Biochemist: The target is a bacterial cupin domain protein: MKVIDHAKQPLDTWRDGVMTRMRVSATVGARQLCIFEQYCDPGLGAPVHLHAVEEVLEIIAGTAEITVHDATVTVGADQSVLIPAGARHSFRNVGRDILHVRATLAAPIFEASYADRNEIARRYVPDEA

The starting binder is: SLEEALEILKNALEKFARNARRMIEDHIERGGTAKSIPEDIEDIGAVLPNTLIIAKYQIKMLR

Here is the predicted structure of the unmutated complex.
């Protein structure tokens, strides 16, 4: 059993106006899933990308426009979007306040492939040595 | 152990196959055709390397 003190975990700037905190991942010993949260300024969010694993994107506060493939929905607090593995998706803050989301990936690390840039990101991996 | 590492790799490949099948099925349900499948094959190609990287780190985390 491991207790994780989130108050000691840093906020990272992934993009201008998008702050991320990794709550649970391989960096704290998780083997099967990770959970992170993001705080997005109005108009900002995540560009089109996909994950190798299933994702749940929960809206904690604010209003998001989420697109999965060609389908777009607007969601707010206390709603979640279930995103299939490999499905292209994006989201943006369409409200006036900070968008606070919490995401769960069915993997112990963050990984993403950004389709429009053919870019791959992998974050919160264990030490390589 | 070696047995645990091989089981993780096996499970990763099985998950990839299920996910790839699901991605093609979803493409068809959205009205896709054989002519539009190359775009989905590119996405499947992006999934496999990350599936293997996840397995690598899960194996690396064995005690």
């Amino acid at each position: 059993m491991k207790v994780i003190d989130h108050a000691k975990q840093p906020l990272d700037t992934w993009r201008d106006g998008v702050m991320t905190r990794m709550r649970v991942s391989a960096t704290v010993g998780a083997r099967q899933l990770c959970i992170f949260e993001q705080y997005c300024d109005p108009g900002l969010g995540a560009p089109v990308h996909l994950h190798a694993v299933e994702e749940v994107l929960e809206i904690i506060a604010g209003t998001a426009e989420i697109t999965v493939h060609d389908a777009t929905v607007t969601v707010g607090a206390d709603q979640s979007v279930l995103i299939p593995a490999g499905a292209r998706h994006s989201f943006r803050n369409v409200g006036r306040d900070i968008l606070h989301v919490r995401a769960t990936l069915a993997a112990p690390i963050f990984e993403a492939s950004y389709a429009d840039r053919n870019e791959i990101a992998r974050r919160y991996v264990p030490d390589e040595a | 152990s070696l047995e645990e590492a091989l089981e993780i790799l096996k499970n990763a490949l099985e998950k990839f196959a299920r996910n790839a099948r699901r991605m093609i099925e979803d493409h068809i349900e959205r009205g896709g055709t054989a002519k539009s499948i190359p775009e989905d094959i590119e996405d499947i190609g992006a999934v496999l390397p990350n599936t293997l990287i996840i397995a690598k780190y899960q194996i690396k985390m064995l005690r």

Structural biologist: Every structure and binding outcome here comes from computation, not measurement.

Biochemist: Would D26I+M61Q be predicted to hurt the binder's grip on the target?

Structural biologist: Yes, predicted binding is far weaker, with no reliable placement on the target. In helix 2, the binder's M61 rests against target A26, G29 and R31, and its backbone hydrogen-bonds to R31. Polar glutamine may suit that patch poorly. Binder D26, in helix 1, has no steady contact here, but either substitution could contribute.

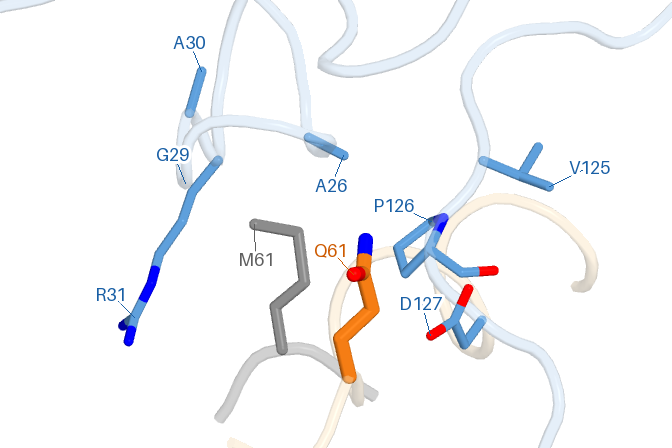
M61Q overlaid on the earlier pose near target A26, G29 and R31, with the old side chain gray, the new one orange and target residues blue. Each close-up shows one of several predicted models, with close polar atoms joined by dashes; the description keeps to bonds found in a majority of the models.

Biochemist: Is D43Y+N50W predicted to improve on the parent sequence?

Structural biologist: No, it is a large predicted step backward, and the pose becomes uncertain. Both positions lie in helix 2. Binder D43 touches target L50 and forms a salt bridge with R88, while binder N50 hydrogen-bonds to target E111, S113 and R122. Bulky aromatics remove the charge and probably crowd these polar sites.

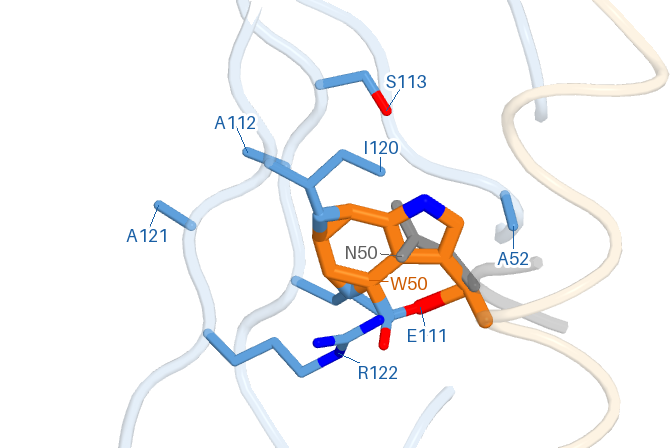
N50W beside target E111, S113 and R122.

Biochemist: True or false: R30L+M61E binds less tightly than the parent sequence in the predictions.

Structural biologist: True, the modelled binding is much weaker, and no dependable complex emerges. Binder R30, in helix 1, lies against target H69 and hydrogen-bonds to it, which a leucine side chain cannot do. Glutamate puts a charge where methionine packs. Either could explain the loss.

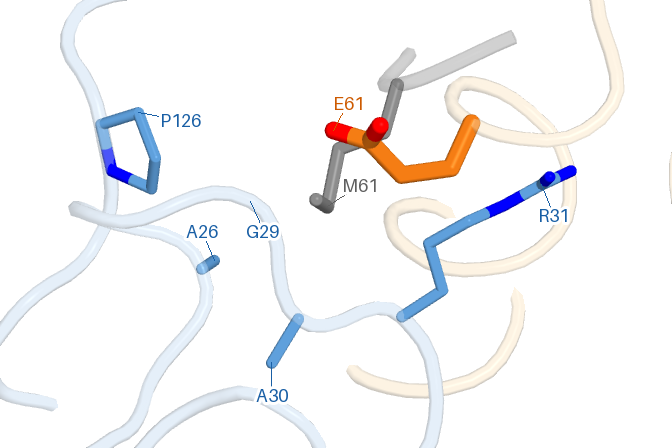
M61E near target A26, G29, R31 and P126.

Biochemist: Should T51H+I53V+Y57N be considered a predicted gain-of-binding variant?

Structural biologist: No, it loses a great deal of predicted binding and has no trustworthy pose. Along helix 2, T51 only grazes target A52, I53 leans on target R122, and Y57 covers target I109, V125 and P126. I suspect the loss of that ring from a hydrophobic surface, though the substitutions are not separated.

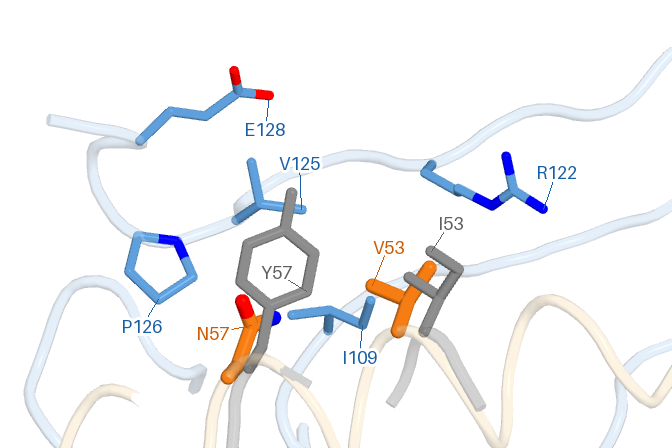
Y57N and I53V overlaid on the earlier pose near target I109, R122, V125 and P126.

Biochemist: Weaker or stronger in the model: the binder with P49K?

Structural biologist: Stronger, by prediction, so this becomes the parent sequence. Binder P49 just brushes target R122, and the lysine makes no steady contact, so contacts don't explain the gain. Proline lacks the backbone NH needed for helical hydrogen bonding, and replacing it may let helix 2 form more regularly.

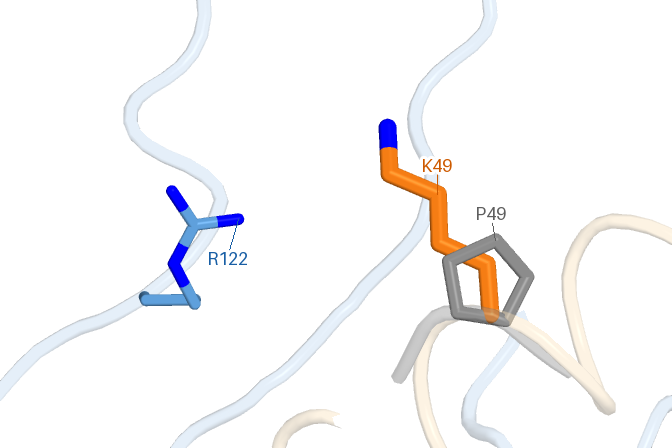
P49K near target R122.

Biochemist: Would R30L+E39D+V47A be expected to raise or lower binding?

Structural biologist: Lower it sharply, most likely, and the binder's position is left unresolved. Leucine again removes the side chain that bonds to target H69. In helix 2, E39 forms a salt bridge with target R88, which the shorter aspartate may struggle to reach, and alanine offers less surface than V47 does against target A52. The blame could be shared.

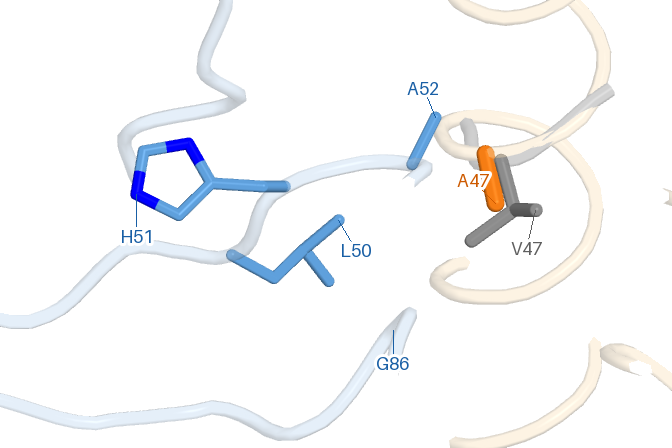
V47A beside target L50, H51, A52 and G86.

Biochemist: Would Q58L hurt the predicted grip?

Structural biologist: No, binding should hold steady, and the parent sequence stays. Binder Q58, in helix 2, hydrogen-bonds to the backbone of target R31 and touches P108. Leucine gives up the bond but packs against both residues. Binder I54 also gains contact with P108, while M61 loses its packing against R31. It looks like an even trade.

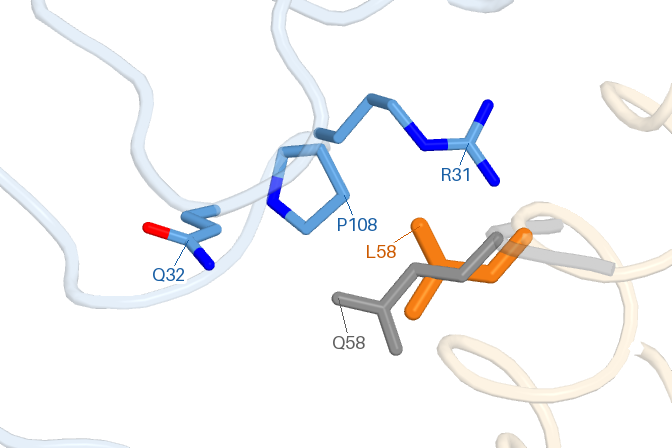
Q58L beside target R31, Q32 and P108.

Biochemist: Is R30K+K60L+L62P a predicted improvement?

Structural biologist: No, a predicted step backward. Lysine at binder position 30 keeps the hydrogen bond to target H69 but loses arginine's packing. L60 drops the faint contact of K60 with target E128, and P62, in the binder's terminal loop, skims target R31 as leucine does. Poorer packing or a proline disturbing the helix end could be responsible.

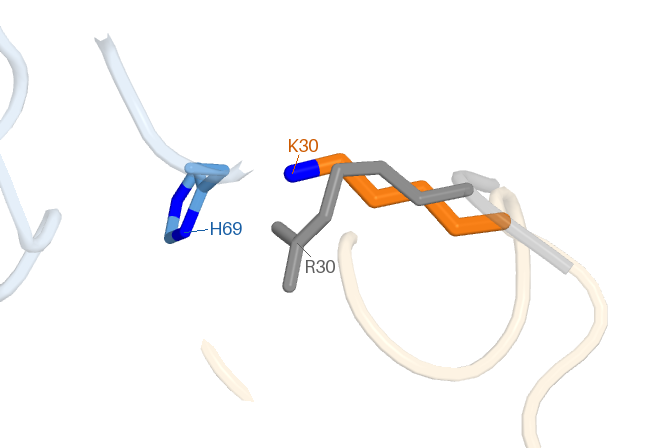
R30K beside target H69.

Biochemist: True or false: R21K+Q58L is predicted to bind less tightly.

Structural biologist: False; predicted binding is roughly equal, and neither substitution is kept. Binder position 21, in helix 1, has no steady contact with either side chain, and L58 again packs against target R31 and P108. Binder K15 gains a hydrogen bond to the backbone of target A106, while binder K49 approaches the like charge of target R122. These effects may offset each other.

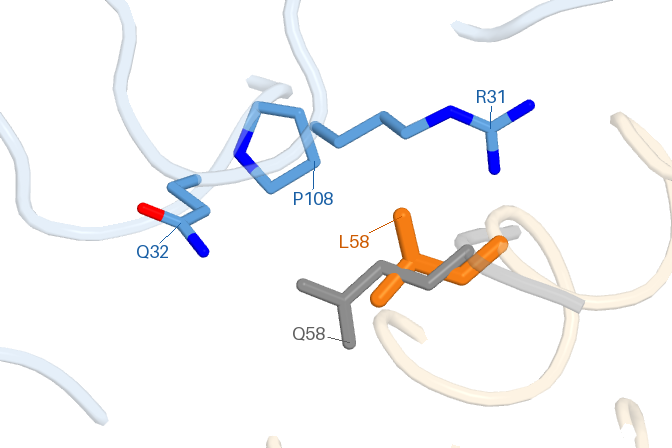
Q58L with target R31, Q32 and P108.

Biochemist: Does I54Y+K56A count as a gain of binding in the predictions?

Structural biologist: No, it is a heavy predicted loss. Binder position 56 has no steady contact before or after. I54, in helix 2, sits against target A107 and E111, and tyrosine also reaches target V53 and I109. But binder N50 loses its bond to E111, Q58 loses its bond to target R31, and Y57 shifts from target V125 toward A26 and P108. The ring seems to displace its neighbours.

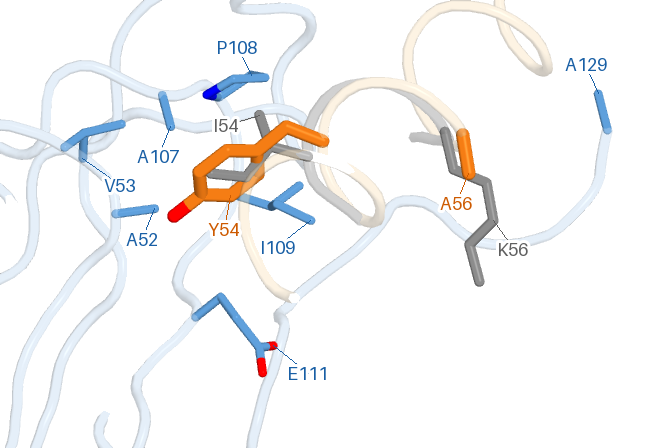
I54Y and K56A, with target V53, A107, I109 and E111.

Biochemist: Weaker or stronger, by prediction: D26S+N50S?

Structural biologist: Neither; predicted binding is about the same, so the parent sequence stands. In this parent, binder D26 hydrogen-bonds to target H69, which serine hardly reaches. Serine at binder position 50 keeps the hydrogen bond and packing with target E111 but loses the bond to S113. A small polar residue apparently suffices there.

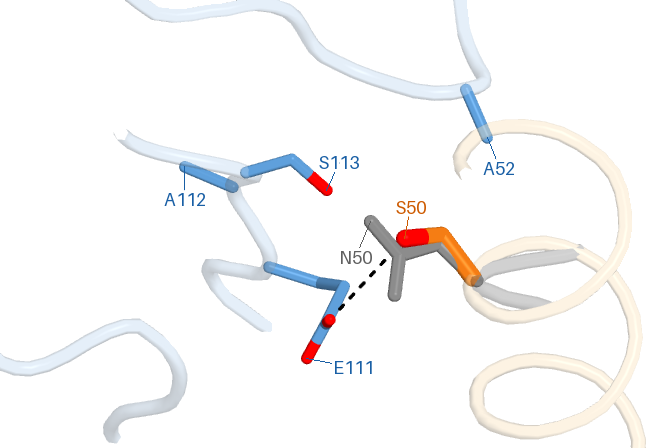
N50S beside target E111, A112 and S113.

Biochemist: Would I54M be expected to raise or lower binding?

Structural biologist: Lower it greatly, most likely. Like tyrosine, methionine keeps target A107 and E111 and adds V53 and I109, so touching more residues is no guarantee of a better design. Contacts alone don't explain this single substitution, but both results suggest that the site prefers isoleucine's compact, branched shape.

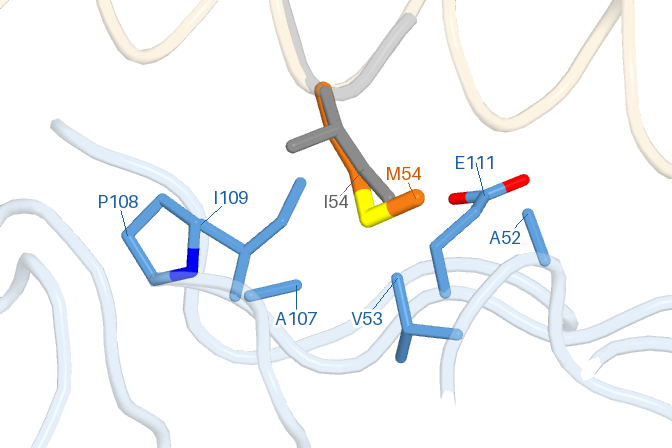
I54M among target V53, A107, I109 and E111.

Biochemist: Would R30T+D43W+Q58W hurt the modelled grip?

Structural biologist: Yes, it would weaken predicted binding severely, leaving no credible pose. Threonine is probably too short to reach target H69, tryptophan at 43 cannot form the salt bridge with target R88, and tryptophan at 58 may crowd target R31 and P108. None can be singled out.

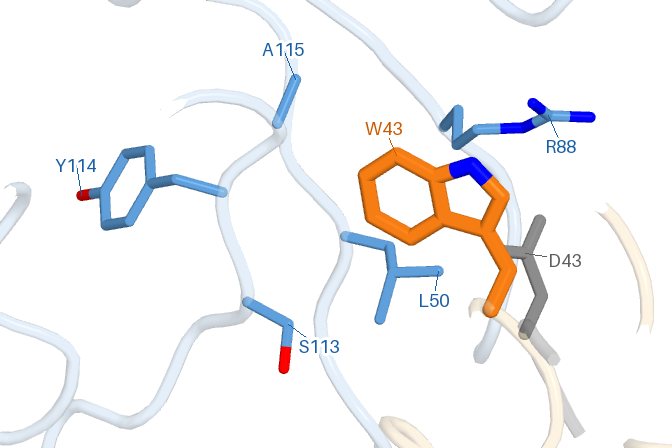
D43W near target L50, R88 and Y114.

Biochemist: Is K15Q+I53D+Q58L predicted to improve on the parent sequence?

Structural biologist: Yes, a predicted improvement, and all three carry forward. Binder I53 only packs against target R122, whereas aspartate adds a salt bridge. Binder N50 also gains a hydrogen bond to R122, although binder K49 now sits near that positive charge. Q15, in helix 1, trades a glancing contact with target A106 for one with V53, and L58 packs against target R31 and P108. Since Q58L alone is neutral, the salt bridge is my leading explanation.

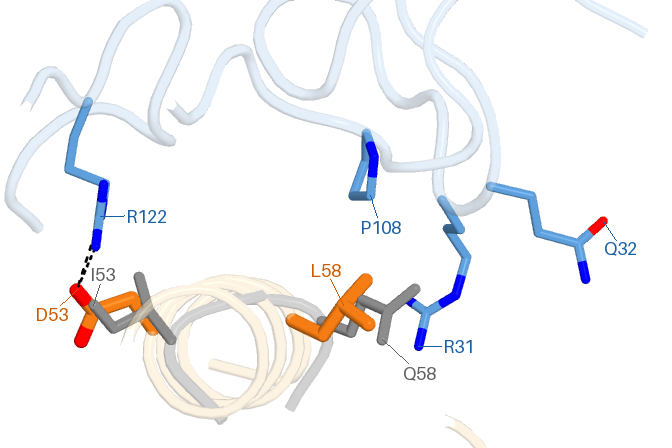
Q58L and I53D with target R31, P108 and R122.

Biochemist: True or false: D53N is predicted to bind less tightly than this parent.

Structural biologist: True, predicted binding falls. Asparagine is similar in size but uncharged. It still touches target R122 and now hydrogen-bonds to target E111, but the salt bridge is gone, and binder N50 loses its bonds to both residues. That supports a role for the negative charge, so D53 stays.

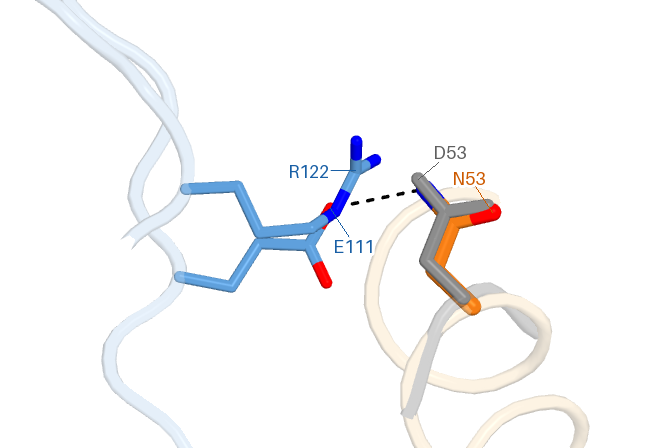
D53N beside target E111 and R122.

Biochemist: Should H27F+D40L be considered a predicted gain-of-binding variant?

Structural biologist: Yes, it gains predicted binding, and both are kept. Neither binder position 27, in helix 1, nor 40, in helix 2, makes steady contact with the target before or after. Binder E39 does regain its packing and salt bridge with target R88. The hydrophobic pair may steady the binder's own helices, but that is an inference.

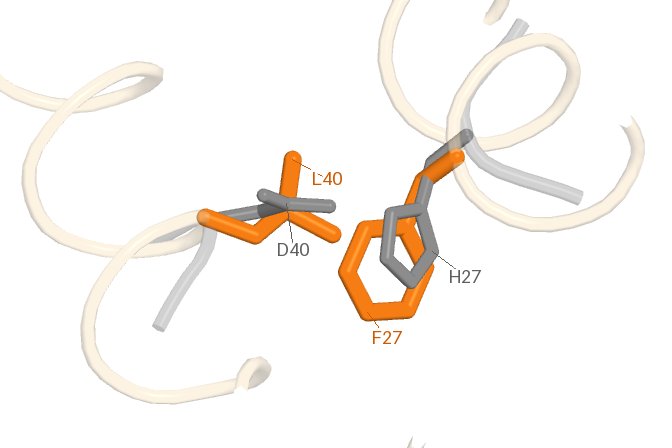
H27F and D40L, with no target residue close enough to be drawn.

Biochemist: Which design is best overall?

Structural biologist: The one carrying K15Q+H27F+D40L+P49K+I53D+Q58L. Its modelled interface is confident, and its predicted binding is far better than the starting binder's. Its sequence is: SLEEALEILKNALEQFARNARRMIEDFIERGGTAKSIPELIEDIGAVLKNTLDIAKYLIKMLR

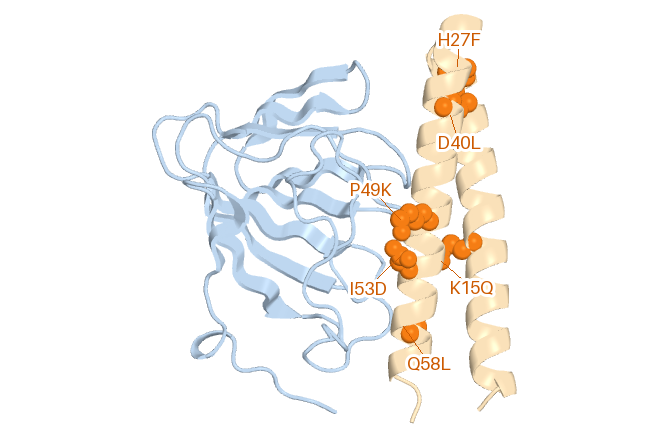
The whole final complex, with the target pale blue, the binder pale orange and side chains that differ from the start as orange spheres.

Biochemist: What does this target want from a binder?

Structural biologist: The predictions favor a helix 2 that presents acidic, then hydrophobic, side chains to the target's loops. Binder E39 and D43 pair with target R88, and binder D53 with target R122. Position 50 suits a small hydrogen-bonding residue facing target E111. Binder V47 covers target A52, compact I54 fits against target A107, Y57 covers target I109, V125 and P126, and M61 lies on target A26, G29 and R31. Position 58 accepts glutamine or leucine.

From helix 1, N19 bonds to the backbone of target A52 and M23 touches target G86, though neither is varied. Binder R30 holds target H69, and every design replacing it fares worse, always alongside other substitutions. Away from direct contact, the predictions favor lysine over proline at 49 and the hydrophobic pair at 27 and 40.

The clearest things to avoid are methionine at 54 and loss of the charge at 53. On the evidence of combined substitutions, the predictions also disfavor large aromatics at 43, 50, 54 and 58, a small polar residue at 57, and polar or charged residues at 61.